Side-chain substitutions in a minibinder against ribosomal RNA large subunit methyltransferase H

The target is ribosomal RNA large subunit methyltransferase H from Alphaproteobacteria.

Target sequence: MRLVVAAIGRAKNAPEAALVDDYAARIRAAGRAVGFSDFAIIESEAPKGLDGPARRTRESALLAAAIPDRARRIVLDERGKPLASADFAALLGRWRDQGAPAAAFLIGGADGHDPSLREKADLVLSFGPATWPHMLVRAMLCEQIYRAMTILSGHPYHRG

Starting binder sequence: MKSFDNMTAEEFADNFIDWARRQAPVGEIRYLAEDFAPIIEALFGKEFTDEFREEVEERLREM

Co-folded model of the target and the binder:
């Protein structure tokens, strides 16, 4: 199963790019052994001239364009379900075993998601009730994906 | 980021631990916070990040 993170905005600063790149490399290495063939991050930006609802609509279209055919869709939103890492790993494992070709994680811009993306999601995932900085959400998601790969493989990263 | 300019380091630490405790064993939350500290400093500055670390340590003592 392929793993794709589609995000609005670009990680240009060294600290957030470095952490995200480190997790991405670890996900690729660990994921192959447990049936996850690829991990990609696709960043998109709406044109500067857009604001409010028009920008959200364009951002939603950019995210939708990054979704692989017949992918399972995970939308990150504070209104979603919080999952423990074991439950998140089990979900990814079930989708892999069901033959899903990909899972796509959607991270919206500062103004959030168009409601149509949430309505079409296979899961709306929450990192708690707080609204997180957009760039921090990307790193948090990558950590959770890597931890899921280690749980599925029995790697010591996920041990108390 | 404008969406977080009114959040204290205390509130941020509460929310971070709420997320982190669903991901990692309690004994690893300190290391997870340190992994994220450079991003937090880039977003909110050094003083905020130092306070965040103190608030995380205080909460870990209570867990």
């Amino acid at each position: 199963m392929r793993l794709v993170v589609a995000a609005i905005g670009r990680a240009k600063n060294a600290p957030e790019a470095a952490l995200v790149d480190d997790y991405a490399a670890r996900i690729r290495a660990a994921g192959r052994a447990v049936g996850f063939s690829d991990f990609a991050i696709i960043e998109s930006e709406a044109p500067k001239g857009l604001d409010g609802p028009a920008r959200r609509t364009r951002e939603s279209a950019l995210l939708a364009a990054a979704i692989p055919d017949r992918a399972r869709r995970i939308v990150l939103d504070e209104r979603g379900k919080p999952l423990a890492s074991a439950d998140f790993a089990a979900l990814l494992g079930r989708w892999r075993d069901q033959g899903a070709p990909a899972a796509a994680f959607l991270i919206g811009g500062a103004d959030g998601h168009d409601p149509s993306l949430r309505e079409k999601a296979d899961l709306v995932l929450s990192f708690g009730p707080a609204t997180w900085p957009h760039m921090l959400v990307r790193a948090m998601l990558c950590e959770q994906i890597y931890r899921a790969m280690t749980i599925l493989s029995g790697h010591p990263y996920h041990r108390g | 980021m404008k969406s977080f300019d009114n959040m204290t380091a205390e509130e941020f630490a509460d929310n971070f631990i709420d997320w982190a405790r669903r991901q990692a064993p309690v004994g690893e939350i300190r290391y997870l916070a340190e992994d994220f500290a450079p991003i937090i400093e880039a977003l909110f500055g050094k003083e905020f990040t130092d306070e965040f670390r103190e608030e995380v340590e205080e909460r870990l003592r209570e867990m």

All structures and outcomes here are computed predictions of binding, not experimental measurements.

The first candidate changes the binder from F to A at position 4 and F to Y at position 44. It ranks higher than the start and becomes the running best. In the binder's N-terminal loop, F4 rests against target P133, whereas A4 lies against target W132 and forms a backbone hydrogen bond with target T131. In the binder's second helix, Y44 keeps only a faint version of the old contact with P133. A smaller residue may let the loop settle closer, although neither substitution is tested alone.

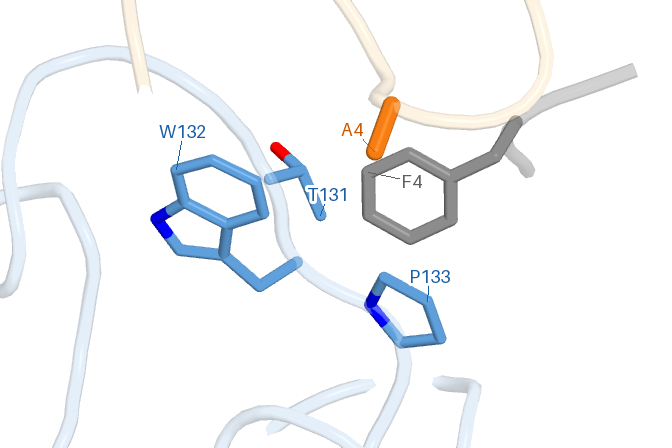
F to A at binder position 4 beside target T131, W132 and P133, with the old side chain in gray, the new one in orange and target residues in blue. Only one of the repeated predictions is pictured each time, with dashes for its possible hydrogen bonds; some don't hold up in repeat predictions, and the text doesn't count them.

The next candidate combines S to L at position 3 with Q to E at position 23. Predicted affinity decreases sharply. Binder L3 gains packing against target T131, but the backbone bonds from binder K2 and A4 to that residue disappear. In the first helix, binder E23 loses the hydrogen bond that glutamine makes to target Q144 and gains one to target S85. Glutamate lacks the amide's hydrogen donor, but the disturbed loop could equally be responsible.

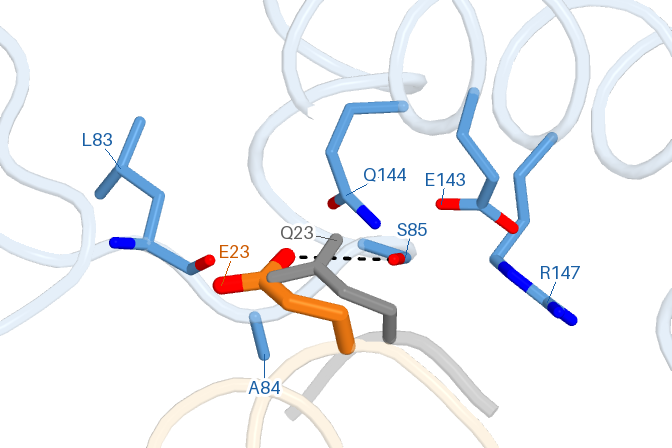
Q to E at binder position 23, with target S85, E143, Q144 and R147.

A single substitution follows, L to H at position 32, and it is far inferior by the score. Like leucine, this second-helix histidine lies against target E143, and it adds a hydrogen bond to target R147. However, binder Y31 and D35 lose their packing and salt bridge, respectively, with target R159. The polar ring probably fits less well than leucine, at a cost the added bond cannot repay.

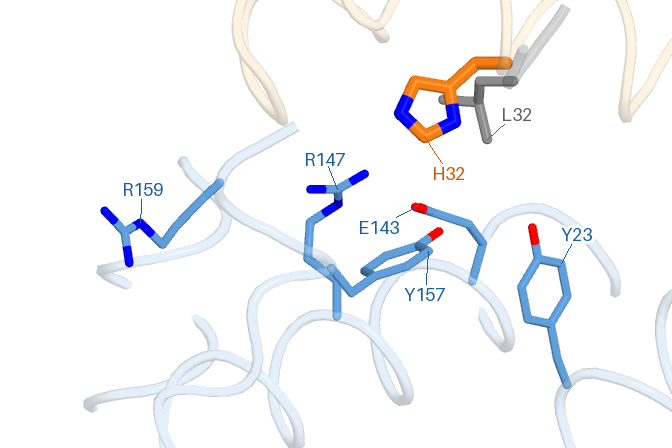
L to H at binder position 32, with target E143, R147 and R159.

Two substitutions in the first helix, F to V at position 12 and R to D at position 22, make the modelled interface deteriorate greatly. Binder F12 covers target W132 and L136, while the shorter valine makes no lasting contact. Binder D22 preserves the backbone bond to target S85 but gives up arginine's packing on target P82. The binder's N-terminal loop also loses its bonds to target T131. Both substitutions remove nonpolar surface, and either could account for the decline.

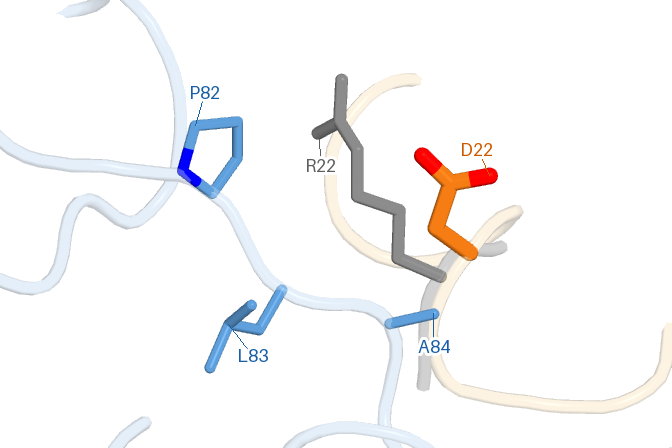
R to D at binder position 22, with target P82, L83 and A84.

With E to Y at position 28 and L to M at position 32, the candidate ranks much lower than the running best. Binder Y28 trades a salt bridge with target R147 for packing against target Y157, and binder M32 only grazes target E143 and R147. Binder Y31 and D35 again let go of target R159. This resembles the histidine result and suggests a preference for leucine's shape, though the tyrosine may contribute.

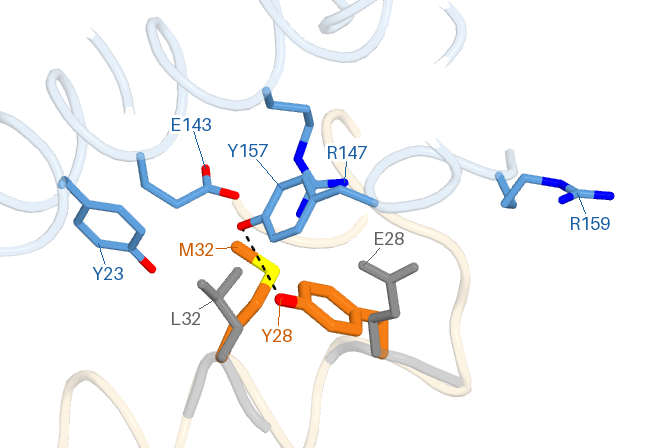
E to Y at binder position 28 and L to M at position 32, with target E143, R147, Y157 and R159.

Changing F to Q at position 16 and R to V at position 22 is predicted to be severely damaging. Binder Q16, like the phenylalanine before it, has only marginal contact near target W132. Binder V22 touches target L83 but loses both the packing on target P82 and the backbone bond to target S85, and neighbouring binder Q23 loses its backbone bond to target R147. Valine suits helices poorly, and glutamine may weaken the binder's own core, so the cause remains open.

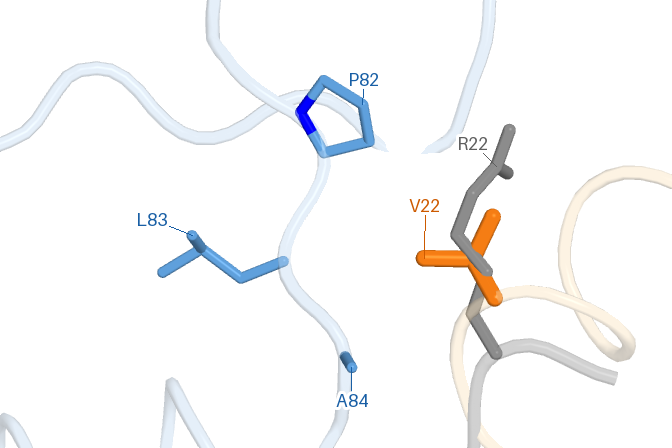
R to V at binder position 22, with target P82, L83 and A84.

The substitution M to G at position 1 increases predicted affinity, and this candidate becomes the running best. Methionine at the binder's tip lies against target E78 and P129. Glycine surrenders that packing and hydrogen-bonds to E78 through its backbone. Its flexibility plausibly lets the chain end approach the acidic residue more comfortably.

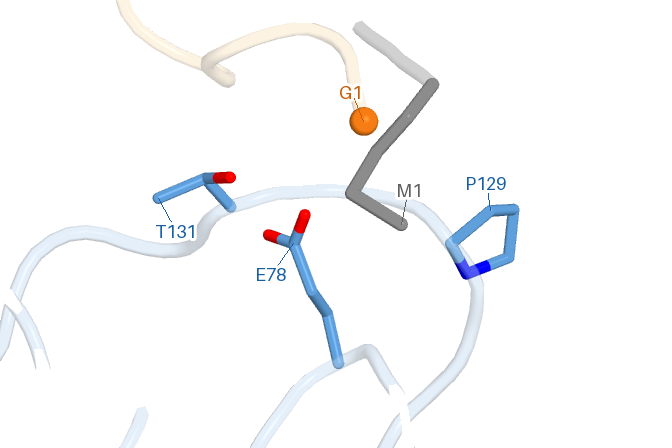
M to G at binder position 1, with target E78, P129 and T131.

Next come F to L at position 12 and F to L at position 36. The result is greatly inferior by the score. Binder L12 keeps target W132 but no longer reaches target L136. In the second helix, binder F36 spans target L19, L136, A139, M140 and E143, of which leucine retains only L136 and M140. The N-terminal loop's bonds to target E78 and T131 also vanish. Hydrophobicity alone seems insufficient, with at least one of these sites needing the breadth of a ring.

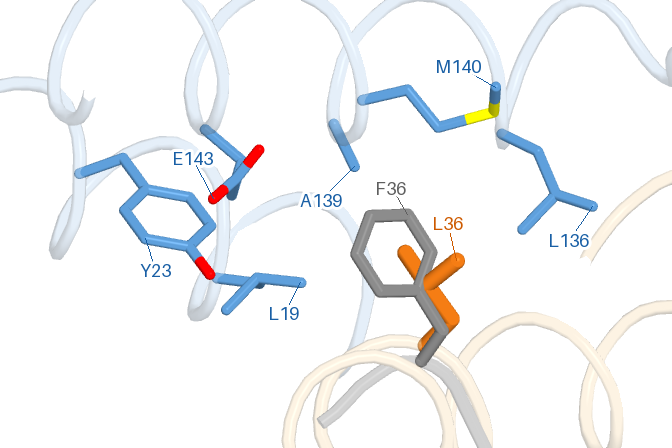
F to L at binder position 36, with target L19, L136, A139, M140 and E143.

Pairing G to A at position 1 with F to W at position 16 is predicted to be tolerated, with essentially no change in rank, and the running best stands. Binder A1 loses the bond to target E78 and merely brushes target P129, while binder W16 packs more fully against target W132. A small loss and a small gain may cancel, or both substitutions may be nearly neutral.

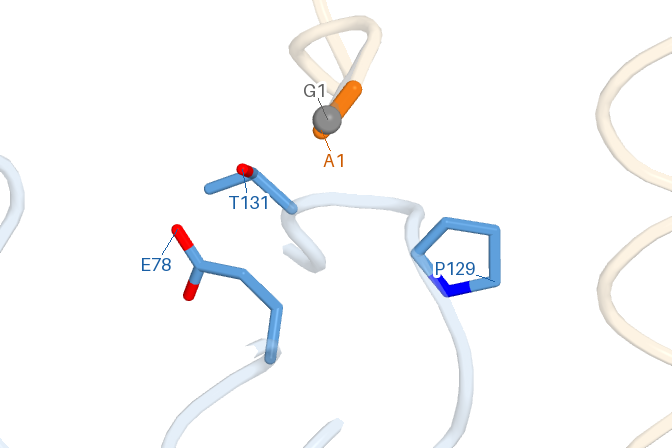
G to A at binder position 1, with target E78, P129 and T131.

Another candidate joins N to D at position 6 with F to W at position 16. The modelled interface improves, and both substitutions are carried into the running best. Binder position 6, in the loop, has no stable target contact with either residue, and here W16 is as marginal against target W132 as phenylalanine. The contacts do not explain the gain, and neither substitution can be credited alone.

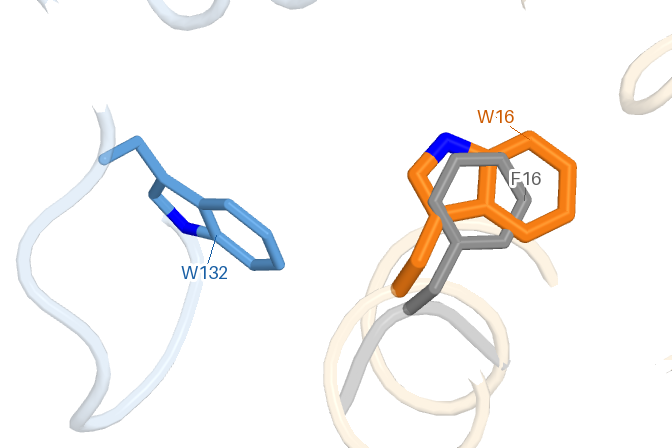
F to W at binder position 16, with target W132.

On this background, L to S at position 32 causes a large decrease in predicted affinity. Binder S32 loses leucine's contact with target E143 and makes no steady replacement. Binder W19 also parts from E143, and binder R22 from target P82. Together with the histidine and methionine results, this suggests that leucine's branched, nonpolar shape supports the surrounding interface. Even a charged residue such as E143 offers methylene groups to pack against.

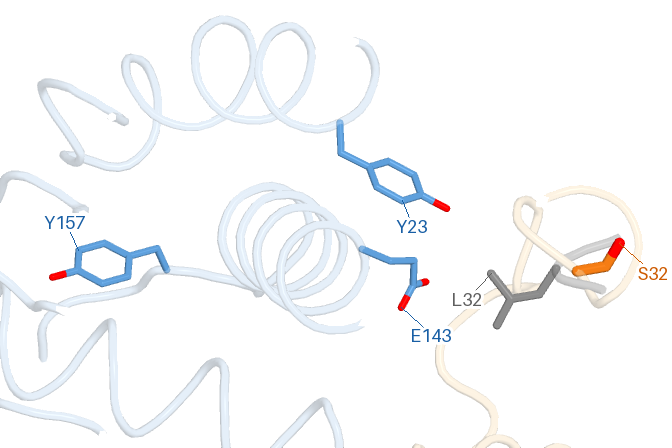
L to S at binder position 32, with target Y23, E143 and Y157.

A charge reversal, E to R at position 28, leaves the rank about the same, and the running best keeps glutamate. Binder R28 loses the salt bridge to target R147 and the packing on target R159 but still hydrogen-bonds to the backbone of R159. Binder F36 picks up a contact with target Y23. The salt bridge therefore appears dispensable, perhaps because surrounding water weakens it.

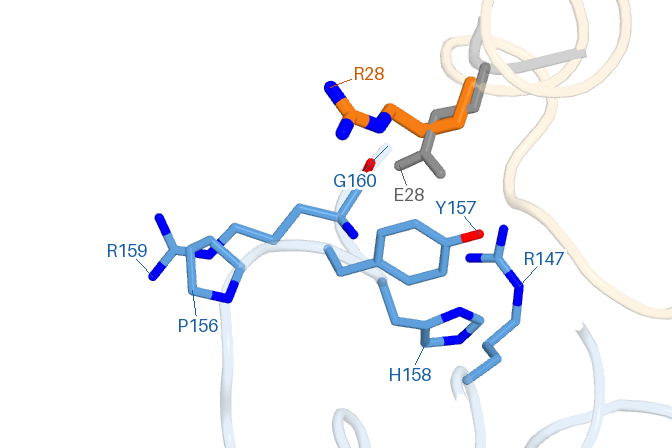
E to R at binder position 28, with target R147, Y157 and R159.

The substitutions F to D at position 36 and I to T at position 39 are predicted to be highly damaging. No reliable binding pose emerges, so new contacts cannot be assigned. In the running best, binder F36 covers the patch around target L136 and M140, and binder I39 lies against target M135 and L136. Placing a charge and a hydroxyl on this largely nonpolar surface would probably strip water from them without supplying hydrogen-bond partners.

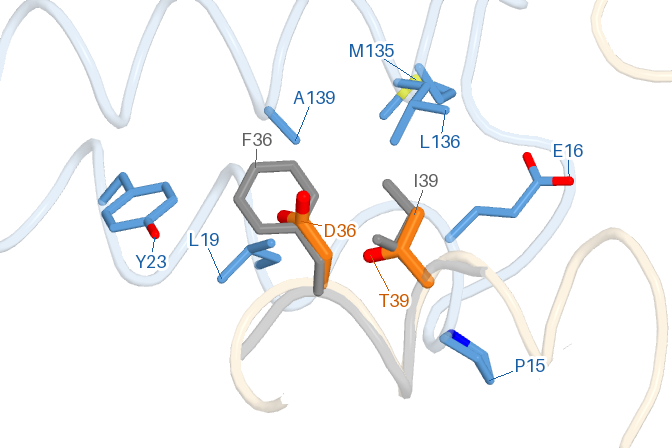
F to D at binder position 36 and I to T at position 39, laid onto the earlier design's pose, with target L19, M135, L136 and A139.

A candidate with W to N at position 16 and W to I at position 19 ranks far lower. Its placement on the target is also uncertain. In the running best, binder W19 lies across target F127, M140 and E143, while binder W16 scarcely meets target W132. Isoleucine is unlikely to cover the area of the indole ring, although removing both tryptophans could also destabilize the binder itself.

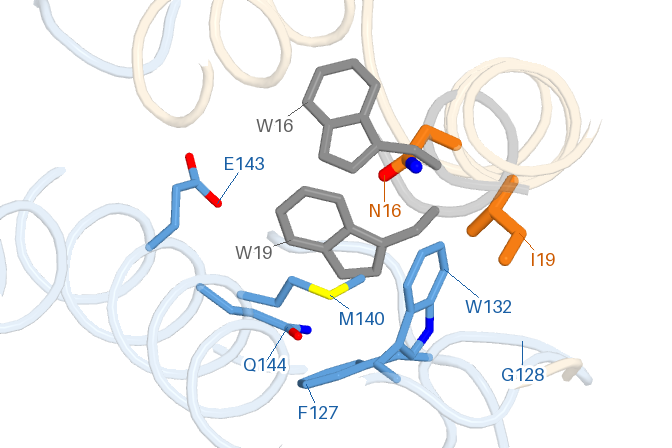
W to N at binder position 16 and W to I at position 19, laid onto the earlier design's pose, with target F127, W132, M140 and E143.

When A to W at position 4 accompanies Q to D at position 23, the modelled interface deteriorates markedly. Binder W4 keeps alanine's contacts and adds target P133, though binder G1 loses its bond to target E78. Binder D23 gains a salt bridge with target R147 but loses the hydrogen bonds to target Q144 and the backbone of target L83. It also sits near the like charge of target E143. Repulsion and lost bonds may outweigh the salt bridge, but the bulky tryptophan could share the blame.

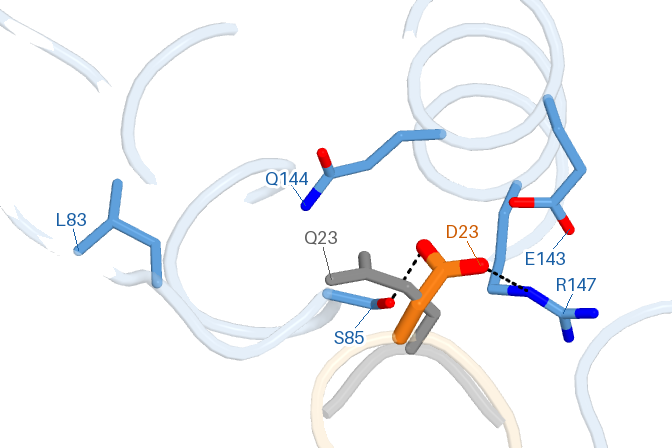
Q to D at binder position 23, with target L83, S85, E143, Q144 and R147.

By itself, Q to W at position 23 ranks lower than the running best. Binder W23 packs broadly against target L83, F88, L125, F127 and Q144 and retains the backbone bond to target S85. It loses the hydrogen bonds to target L83, Q144 and R147, and binder R22 loses its own bond to S85. Added nonpolar contact apparently cannot replace the polar network around glutamine.

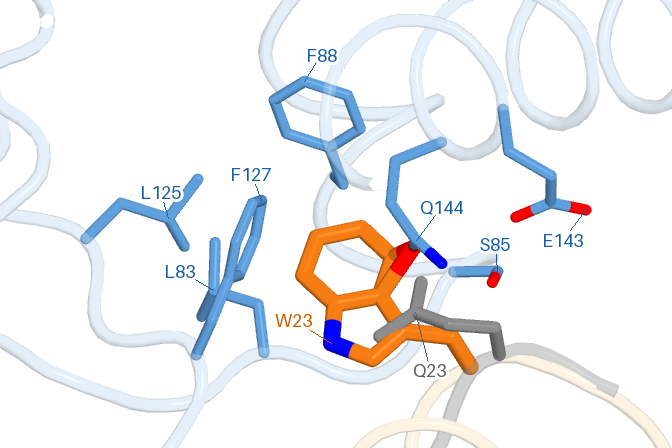
Q to W at binder position 23, with target L83, S85, F88, L125, F127 and Q144.

The combination of S to H at position 3 and Q to D at position 23 is much inferior by the score. Binder H3 gains packing on target T131 and P133, but binder D23 loses glutamine's hydrogen bonds and retains only a glancing contact with target S85. Every candidate with an acid at this position fares badly, which is consistent with a need for the neutral amide, although each carries a second substitution.

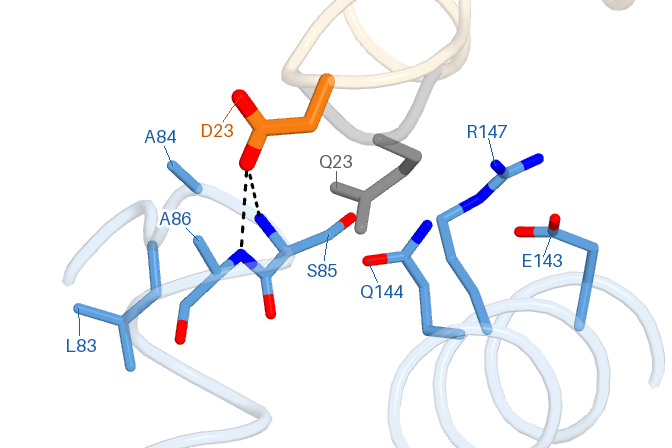
Q to D at binder position 23, with target L83, S85, E143, Q144 and R147.

The best design overall carries M to G at position 1, F to A at position 4, N to D at position 6, F to W at position 16 and F to Y at position 44. It ranks far higher than the start, and its interface is predicted with confidence.

Final binder sequence: GKSADDMTAEEFADNWIDWARRQAPVGEIRYLAEDFAPIIEALYGKEFTDEFREEVEERLREM

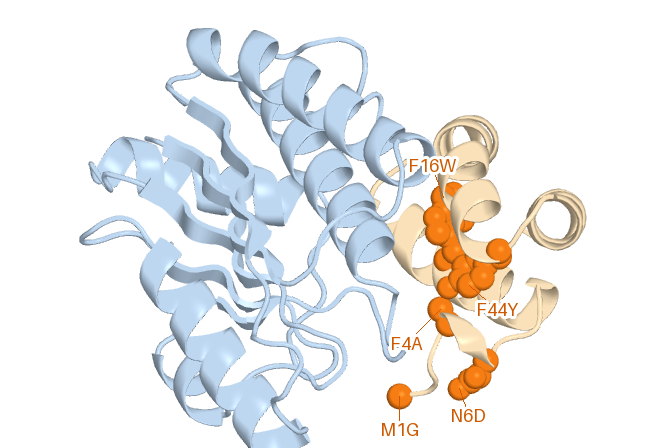
The whole final complex, with the target in pale blue, the binder in pale orange and side chains that differ from the start as orange spheres.

The predictions favor a binder that covers the target's nonpolar surface with large side chains: F12 against target W132 and L136, W19 against target F127 and M140, and F36 and I39 around target L136. Shrinking these or making them polar is disfavored, though the evidence comes from paired substitutions. Single substitutions support leucine at binder position 32, against target E143, and glutamine at position 23, within a hydrogen-bond network involving target L83, S85, Q144 and R147. Binder R22, against target P82, also appears worth keeping, while position 28 accepts either charge.

In the binder's N-terminal loop, the predictions favor small residues at positions 1 and 4, with the backbone bonding to target E78 and T131. They argue against acids or a bulky ring at binder position 23, against polar residues at position 32, and against gaining a new contact at the expense of the well-fitted ones around it.